The starting design was a 118-residue nanobody modeled against small ribosomal subunit protein bS18.

Target sequence: MAAKPFFRRRKTDPFEGENAPKIDYKDTRLLQRYISERGKIVPSRITAVGAKNQRALAKAIKRARFLALLPYAVK

Starting nanobody: QVQLQESGGGLVQAGGSLRLSCAASAASIRNYNMGWYRQAPGKERAAAAAAFPDGGTYAADSVKGRFTISRDNAKNTVYLQMNSLKPEDTAVYYCAAEHVRSPGLIYWGQGTQVTVSS

Computed backbone of the complex, before any changes:
């Protein structure tokens, strides 16, 4: 069962700051945290990911899907 | 939309090299994720290498250091240089293209056979 989306708790970009994780298309466990149960990329207003990092995240997810490392969105 | 034509496959002895080409037409590859997939007998098709529009590349662990993908946007062509070939590299190699703004819509070439004899 997928967890309920209470992403509105975050106030700062998780990819900014000291020791922030890198956005890497091969790191599918990280990427999956930002993909909903229907396979849509979670909006930045919910995750607090900044605009630059949101674009990098979307690019990484698309690459992982092209390589068959992640499934595509439903529909 | 984009049409892909592979060439350069054939029979080669272990340790040898081949260069595959994928000529694209009907659309520019500039904004496509381009890749080489391969399918060995009895196995699922798997990505071997990819070249992204920003110049980044991917190579599967099984071919790292031996296979090099490159793209030439002016010639609308993608290449796969395969060195130090092993019998395990025997497969049909397919060129694949996905426009970055149309995820999930993958265009495939017809495939080219690569056979590596021991």
């Amino acid at each position: 069962m997928a967890a309920k989306p209470f992403f509105r708790r975050r106030k700062t970009d998780p990819f900014e700051g000291e020791n922030a994780p890198k956005i890497d298309y091969k790191d599918t466990r990280l990427l999956q945290r930002y993909i909903s149960e229907r396979g849509k990329i979670v909006p930045s207003r919910i995750t607090a990911v900044g605009a630059k990092n949101q674009r990098a995240l979307a690019k990484a997810i698309k690459r992982a899907r092209f390589l068959a490392l992640l499934p595509y969105a439903v529909k | 939309q984009v049409q892909l034509q592979e060439s350069g496959g054939g029979l080669v002895q272990a340790g040898g090299s081949l260069r595959l080409s994928c000529a694209a037409s009907a659309a520019s590859i500039r904004n496509y994720n381009m890749g080489w997939y391969r399918q060995a007998p009895g196995k699922e098709r798997a990505a071997a290498a990819a070249a992204f529009p920003d110049g980044g590349t991917y190579a599967a662990d099984s071919v790292k250091g031996r296979f090099t993908i490159s793209r030439d946007n002016a010639k609308n062509t993608v290449y796969l240089q395969m060195n130090s070939l092993k019998p395990e590299d025997t497969a049909v190699y397919y060129c694949a293209a996905e426009h970055v703004r149309s995820p999930g819509l993958i265009y495939w070439g017809q495939g080219t056979q690569v056979t590596v004899s021991s």

All structures and effects on binding described here were computed, and none has been tested by experiment. Residues are numbered sequentially along each chain, without an antibody numbering scheme.

The nanobody sat across a target helix and the loops beside it. Its Asn33, Ala96 and Glu98 gathered around Phe66 of that helix, while its Tyr37 hydrogen-bonded to the Phe66 backbone and its Ala47 lay against the target's Leu67. Glu98 also hydrogen-bonded to the target's Tyr72. CDR2 reached from the target's helical Lys59 and Arg63 to its loop residues Tyr25 and Lys26, where the binder's framework Lys64 brought a like charge close to Lys26.

The predicted effect of Y58N on binding was strongly unfavorable. In the parent, the best design so far, Tyr58 of CDR2 rested against the target's Tyr25, Lys26 and Leu67, spanning loop and helix. The mutant could not be placed reliably on the target, probably because a short polar amide could not cover the same surface.

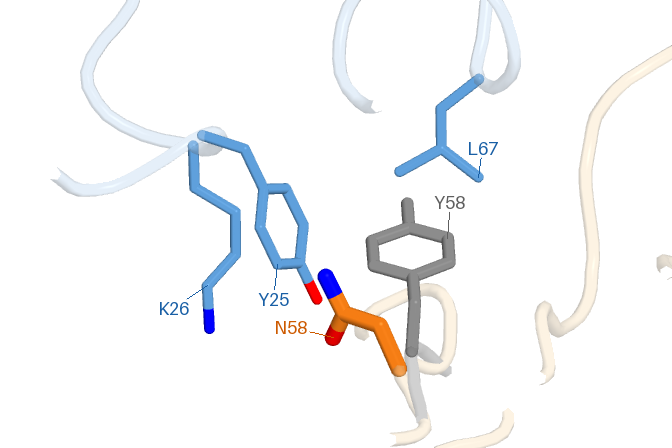
Y58N laid onto the parent's pose, with the old side chain gray, the new one orange and the target's Tyr25, Lys26 and Leu67 blue. In every panel, a dashed line is a polar contact in that particular model; the text goes by what most predictions agree on, which may be fewer bonds.

For T57I/R101D, the prediction was essentially no change in binding. Thr57 of CDR2 had made a backbone hydrogen bond to the target's Tyr25, which isoleucine only grazed, and position 101 of CDR3 had no lasting contact with either charge. Neither position seemed critical, although offsetting effects could not be excluded. The parent was kept.

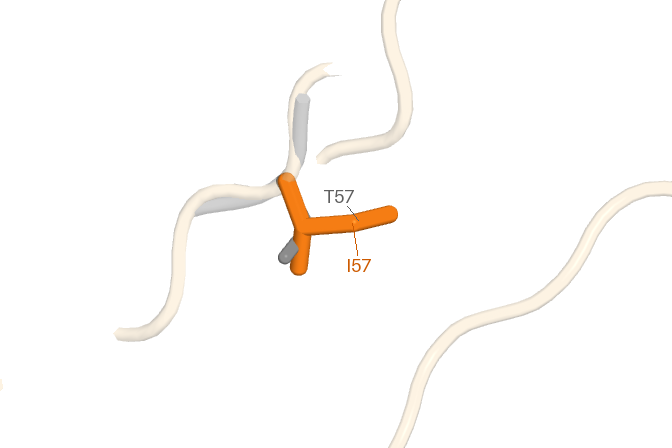
The T57I change, with no target residue near enough to be drawn.

The binder with D54N was predicted to underperform the parent badly. Asp54 of CDR2 had formed salt bridges with the target's Lys59 and Arg63, and with asparagine no dependable binding mode emerged. Because the change preserved size while removing charge, it suggested that this basic patch called for an acidic partner.

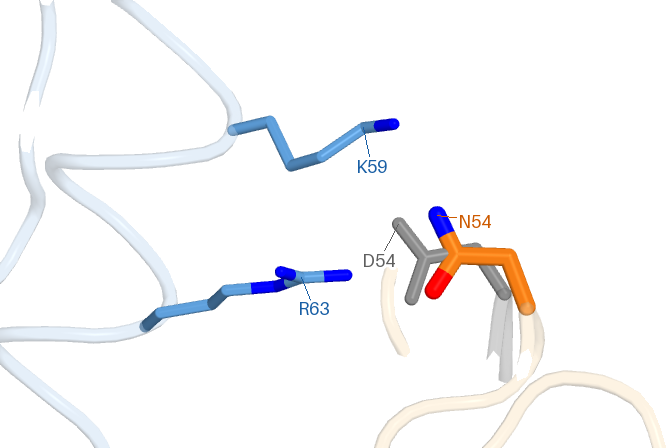
D54N laid onto the parent's pose, beside the target's Lys59 and Arg63.

G35W severely impaired modeled binding. Gly35 of CDR1 had been just within reach of the target's Phe66, and the mutant's position on the target was uncertain. A residue with little contact can still matter for the room it leaves, and an indole here probably took space needed by the target helix.

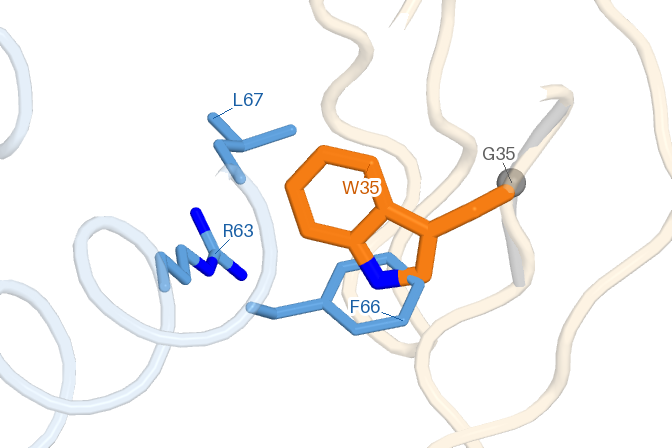
G35W laid onto the parent's pose, with the target's Arg63, Phe66 and Leu67.

The computed affinity with M34Y roughly equaled that of the parent, and the change was not kept. Methionine and tyrosine alike only brushed the target's Phe66. Although adjacent to Gly35 in CDR1, this position tolerated a large ring, perhaps because its side chain pointed away from the interface.

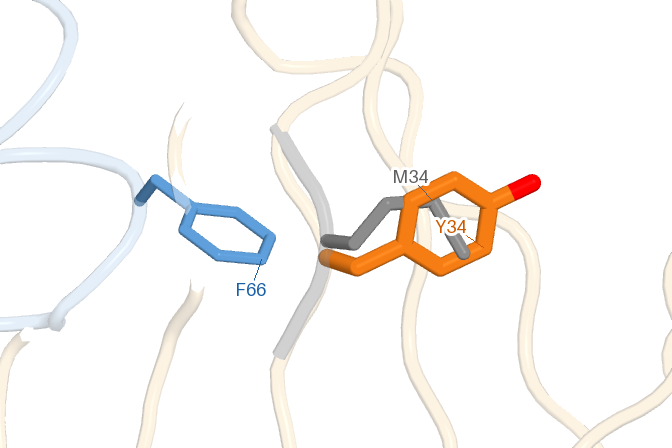
M34Y and the target's Phe66.

The expected effect of F52V on binding was highly unfavorable. Phe52 of CDR2 had lain against the target's Tyr25 and Arg63, both of which offer flat groups well suited to an aromatic partner. Valine, short and branched, presumably could not reach across them, and the mutant gave no trustworthy complex.

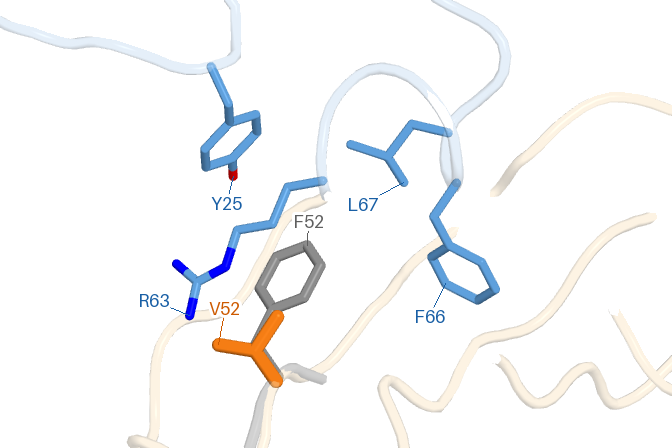
F52V laid onto the parent's pose, with the target's Tyr25, Arg63, Phe66 and Leu67.

For Y58L, the prediction was much weaker binding. Leucine offered a hydrophobic replacement for the ring that had met the target's Tyr25, Lys26 and Leu67, yet like asparagine it left the binder without a clear placement. Hydrophobicity alone therefore seemed insufficient, and the reach or flat shape of tyrosine probably mattered.

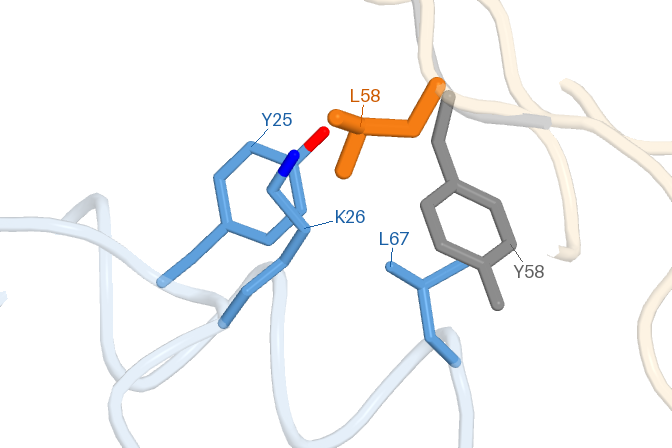
Y58L laid onto the parent's pose, beside the target's Tyr25, Lys26 and Leu67.

The binder with I106H underperformed the parent in predicted binding. Ile106 of CDR3 had only skimmed the target's Phe66 and Tyr72, whereas histidine packed against both, but the binder's Ala96 lost its contact with Phe66. The new packing may not have repaid that loss, or the cost of partly burying a polar ring.

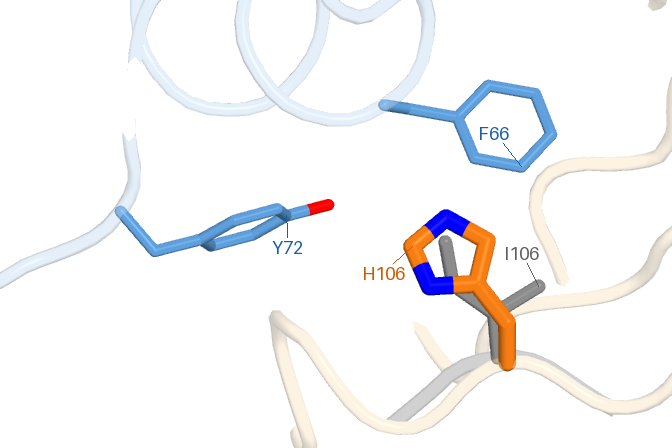
I106H with the target's Phe66 and Tyr72.

F52L sharply impaired computed binding. Leucine came closer than valine to the size of the phenylalanine that had rested on the target's Tyr25 and Arg63, but again no reliable complex was found. The two aliphatic mutants together pointed to a need for the ring itself.

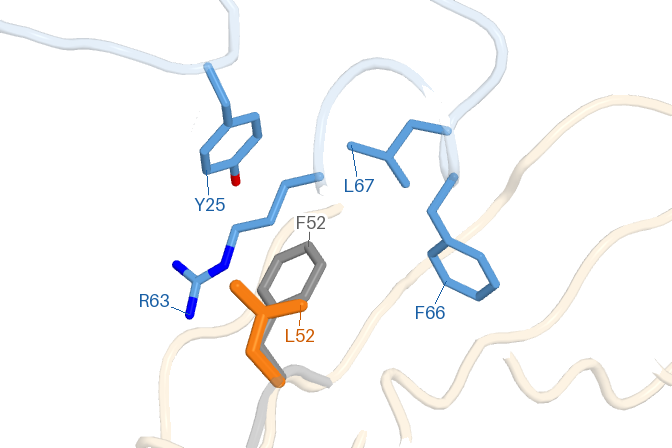
F52L laid onto the parent's pose, with the target's Tyr25, Arg63, Phe66 and Leu67.

The predicted affinity conferred by V100A exceeded that of the parent. Residue 100 of CDR3 made only glancing contact with the target's Lys62 before and after, and the differences lay elsewhere. The binder's Glu98 now packed against Lys62 and formed a salt bridge with it, and its His99 gained a backbone hydrogen bond to the same lysine, while its Thr57 lost the bond to the target's Tyr25. The smaller side chain may have let the loop settle around Lys62. This mutant became the parent.

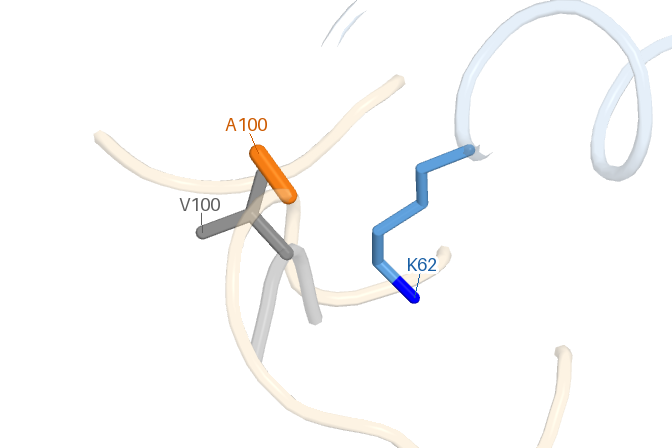
V100A and the target's Lys62.

The modeled effect of A50L on binding was strongly unfavorable. Ala50 of CDR2 had lightly touched the target's Phe66 and Leu67, and with leucine the binder could not be positioned with confidence. The surroundings were hydrophobic, but apparently too tight for the larger group.

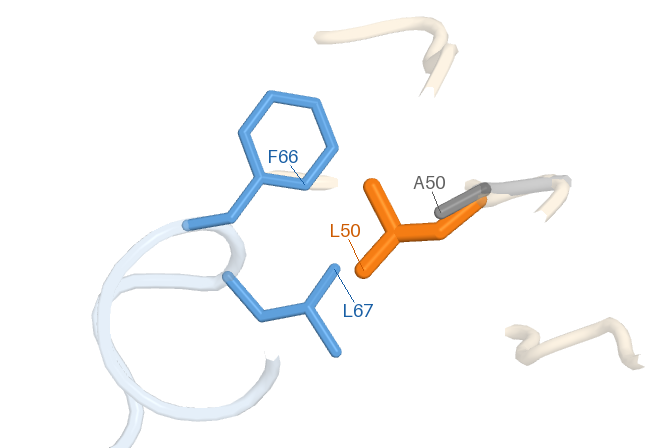
A50L laid onto the parent's pose, beside the target's Phe66 and Leu67.

For F52L, now on the parent carrying Ala100, the prediction was again greatly reduced binding. Without the ring against the target's Tyr25 and Arg63, the complex was poorly defined. The contacts gained in CDR3 evidently could not compensate.

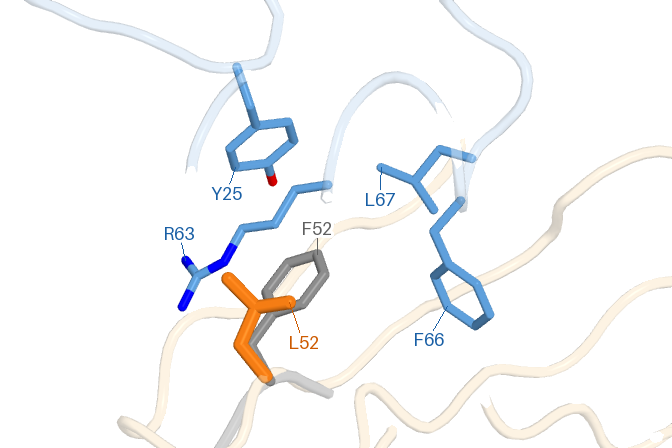
F52L laid onto the pose of the Ala100 parent, with the target's Tyr25, Arg63, Phe66 and Leu67.

The binder with A96L was predicted to outbind the parent. Ala96 of CDR3 had already packed against the target's Phe66, and leucine kept that contact, plausibly covering more of the ring. The gain came even though the binder's His99 lost its backbone hydrogen bond to the target's Lys62, and its Ile106 gave up the packing it had by then made on Phe66. Leu96 was carried forward with Ala100.

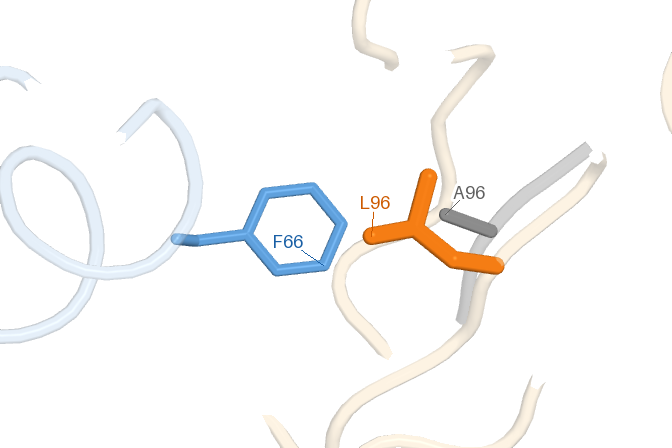
A96L and the target's Phe66.

F52L, repeated on this new parent, severely impaired predicted binding once more. Removing the aromatic contact with the target's Tyr25 and Arg63 again left no convincing arrangement, so the dependence on Phe52 appeared to persist through the changes in CDR3.

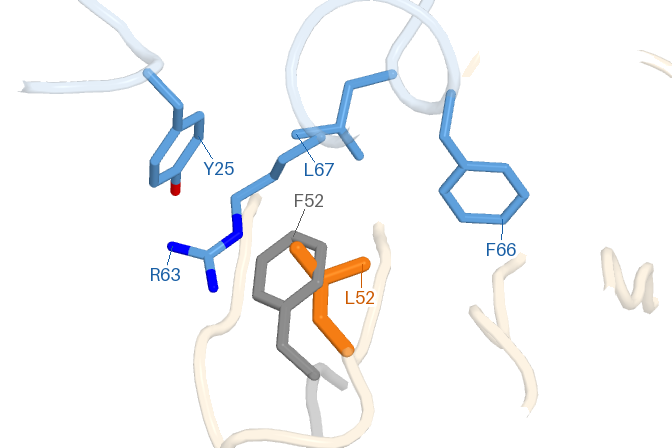
F52L in the Leu96 background, with the target's Tyr25, Arg63, Phe66 and Leu67.

The computed affinity conferred by S102G/G104D exceeded that of the parent. In CDR3, glycine kept the backbone hydrogen bond that Ser102 had made to the target's Lys62. Gly104 had lacked a stable partner, but aspartate formed a salt bridge with Lys62 and lay against the target's Tyr72, and the binder's Pro103 gained a backbone hydrogen bond to Lys62. The new charge pair was a plausible cause, though glycine may also have helped the loop turn, and neither change was tested alone. Both entered the parent.

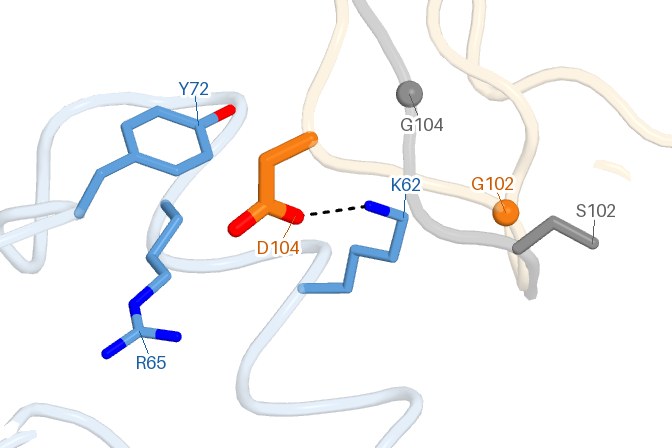
S102G/G104D, with the old binder laid onto the new pose and the target's Lys62, Arg65 and Tyr72 drawn.

The predicted effect of M34L on binding was negligible. Leucine, like methionine and tyrosine before it, made only marginal contact from CDR1 with the target's Phe66, consistent with a position that contributed little to recognition. Met34 stayed.

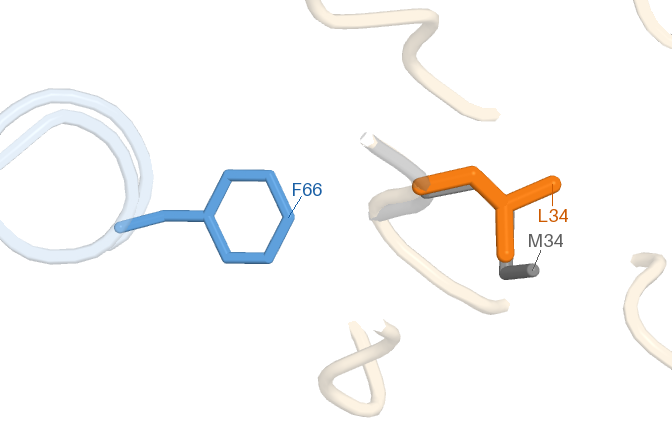
M34L and the target's Phe66.

For A50L, tried again on the current parent, the prediction was a large loss of binding. Ala50 by now packed against the target's Phe66. This time the mutant could be placed, and leucine contacted both Phe66 and the neighboring Leu67, but the binder's framework Ala47 lost its hold on Leu67. The added bulk may have propped the surfaces apart, and alanine was retained.

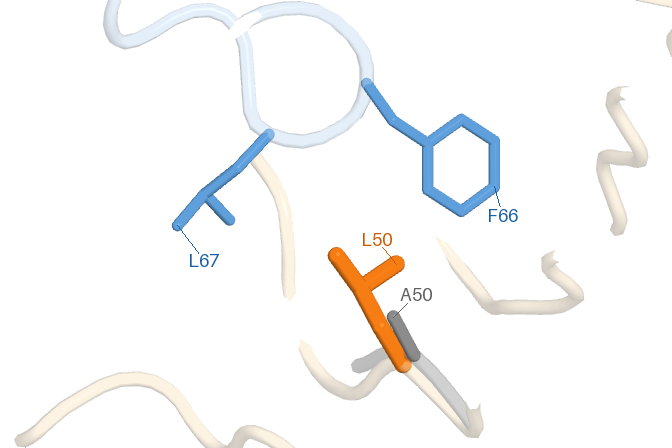
A50L with the target's Phe66 and Leu67.

The binder with R101Q about matched the parent in modeled binding and was not adopted. Arginine and glutamine at this CDR3 position each scarcely reached the target's Lys62. Together with the earlier double mutant containing aspartate, this suggested that charge here mattered little.

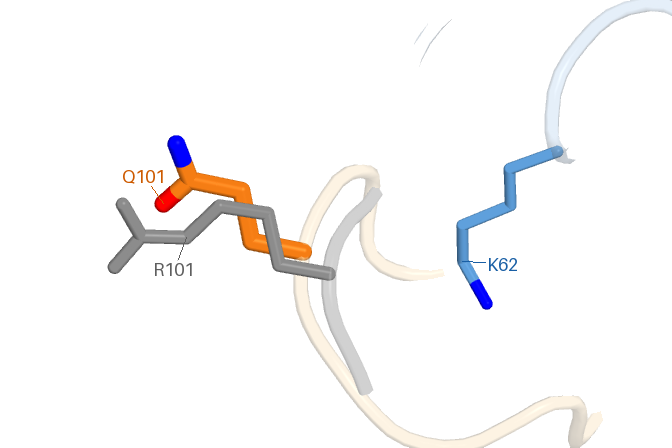
R101Q and the target's Lys62.

The best design overall carried A96L/V100A/S102G/G104D. It was predicted to bind far better than the starting nanobody, and its interface was modeled with confidence.

Final nanobody: QVQLQESGGGLVQAGGSLRLSCAASAASIRNYNMGWYRQAPGKERAAAAAAFPDGGTYAADSVKGRFTISRDNAKNTVYLQMNSLKPEDTAVYYCLAEHARGPDLIYWGQGTQVTVSS

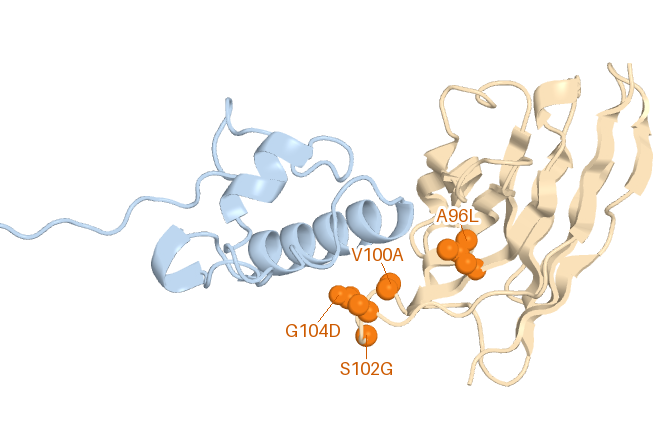
The whole final complex, with the target pale blue, the binder pale orange and the side chains that differ from the start shown as orange spheres.

The predictions favored a binder that enclosed the target's Phe66 and held the surface on either side. In CDR2, that meant aromatic rings at binder positions 52 and 58, the first against the target's Tyr25 and Arg63 and the second against its Tyr25 and Leu67, with an acid at binder position 54 to pair with Arg63. In CDR3, it meant leucine at 96 against Phe66, a small residue at 100, and a loop that met the target's Lys62 and Tyr72 with Glu98 and Asp104 while offering Lys62 the backbone of Gly102 and Pro103. Binder positions 34 and 101 tolerated the changes tried. The predictions disfavored replacing either CDR2 ring with a smaller nonaromatic group, neutralizing Asp54, placing histidine at 106, or adding bulk at 35 or 50, where small residues appeared to leave room for the target helix.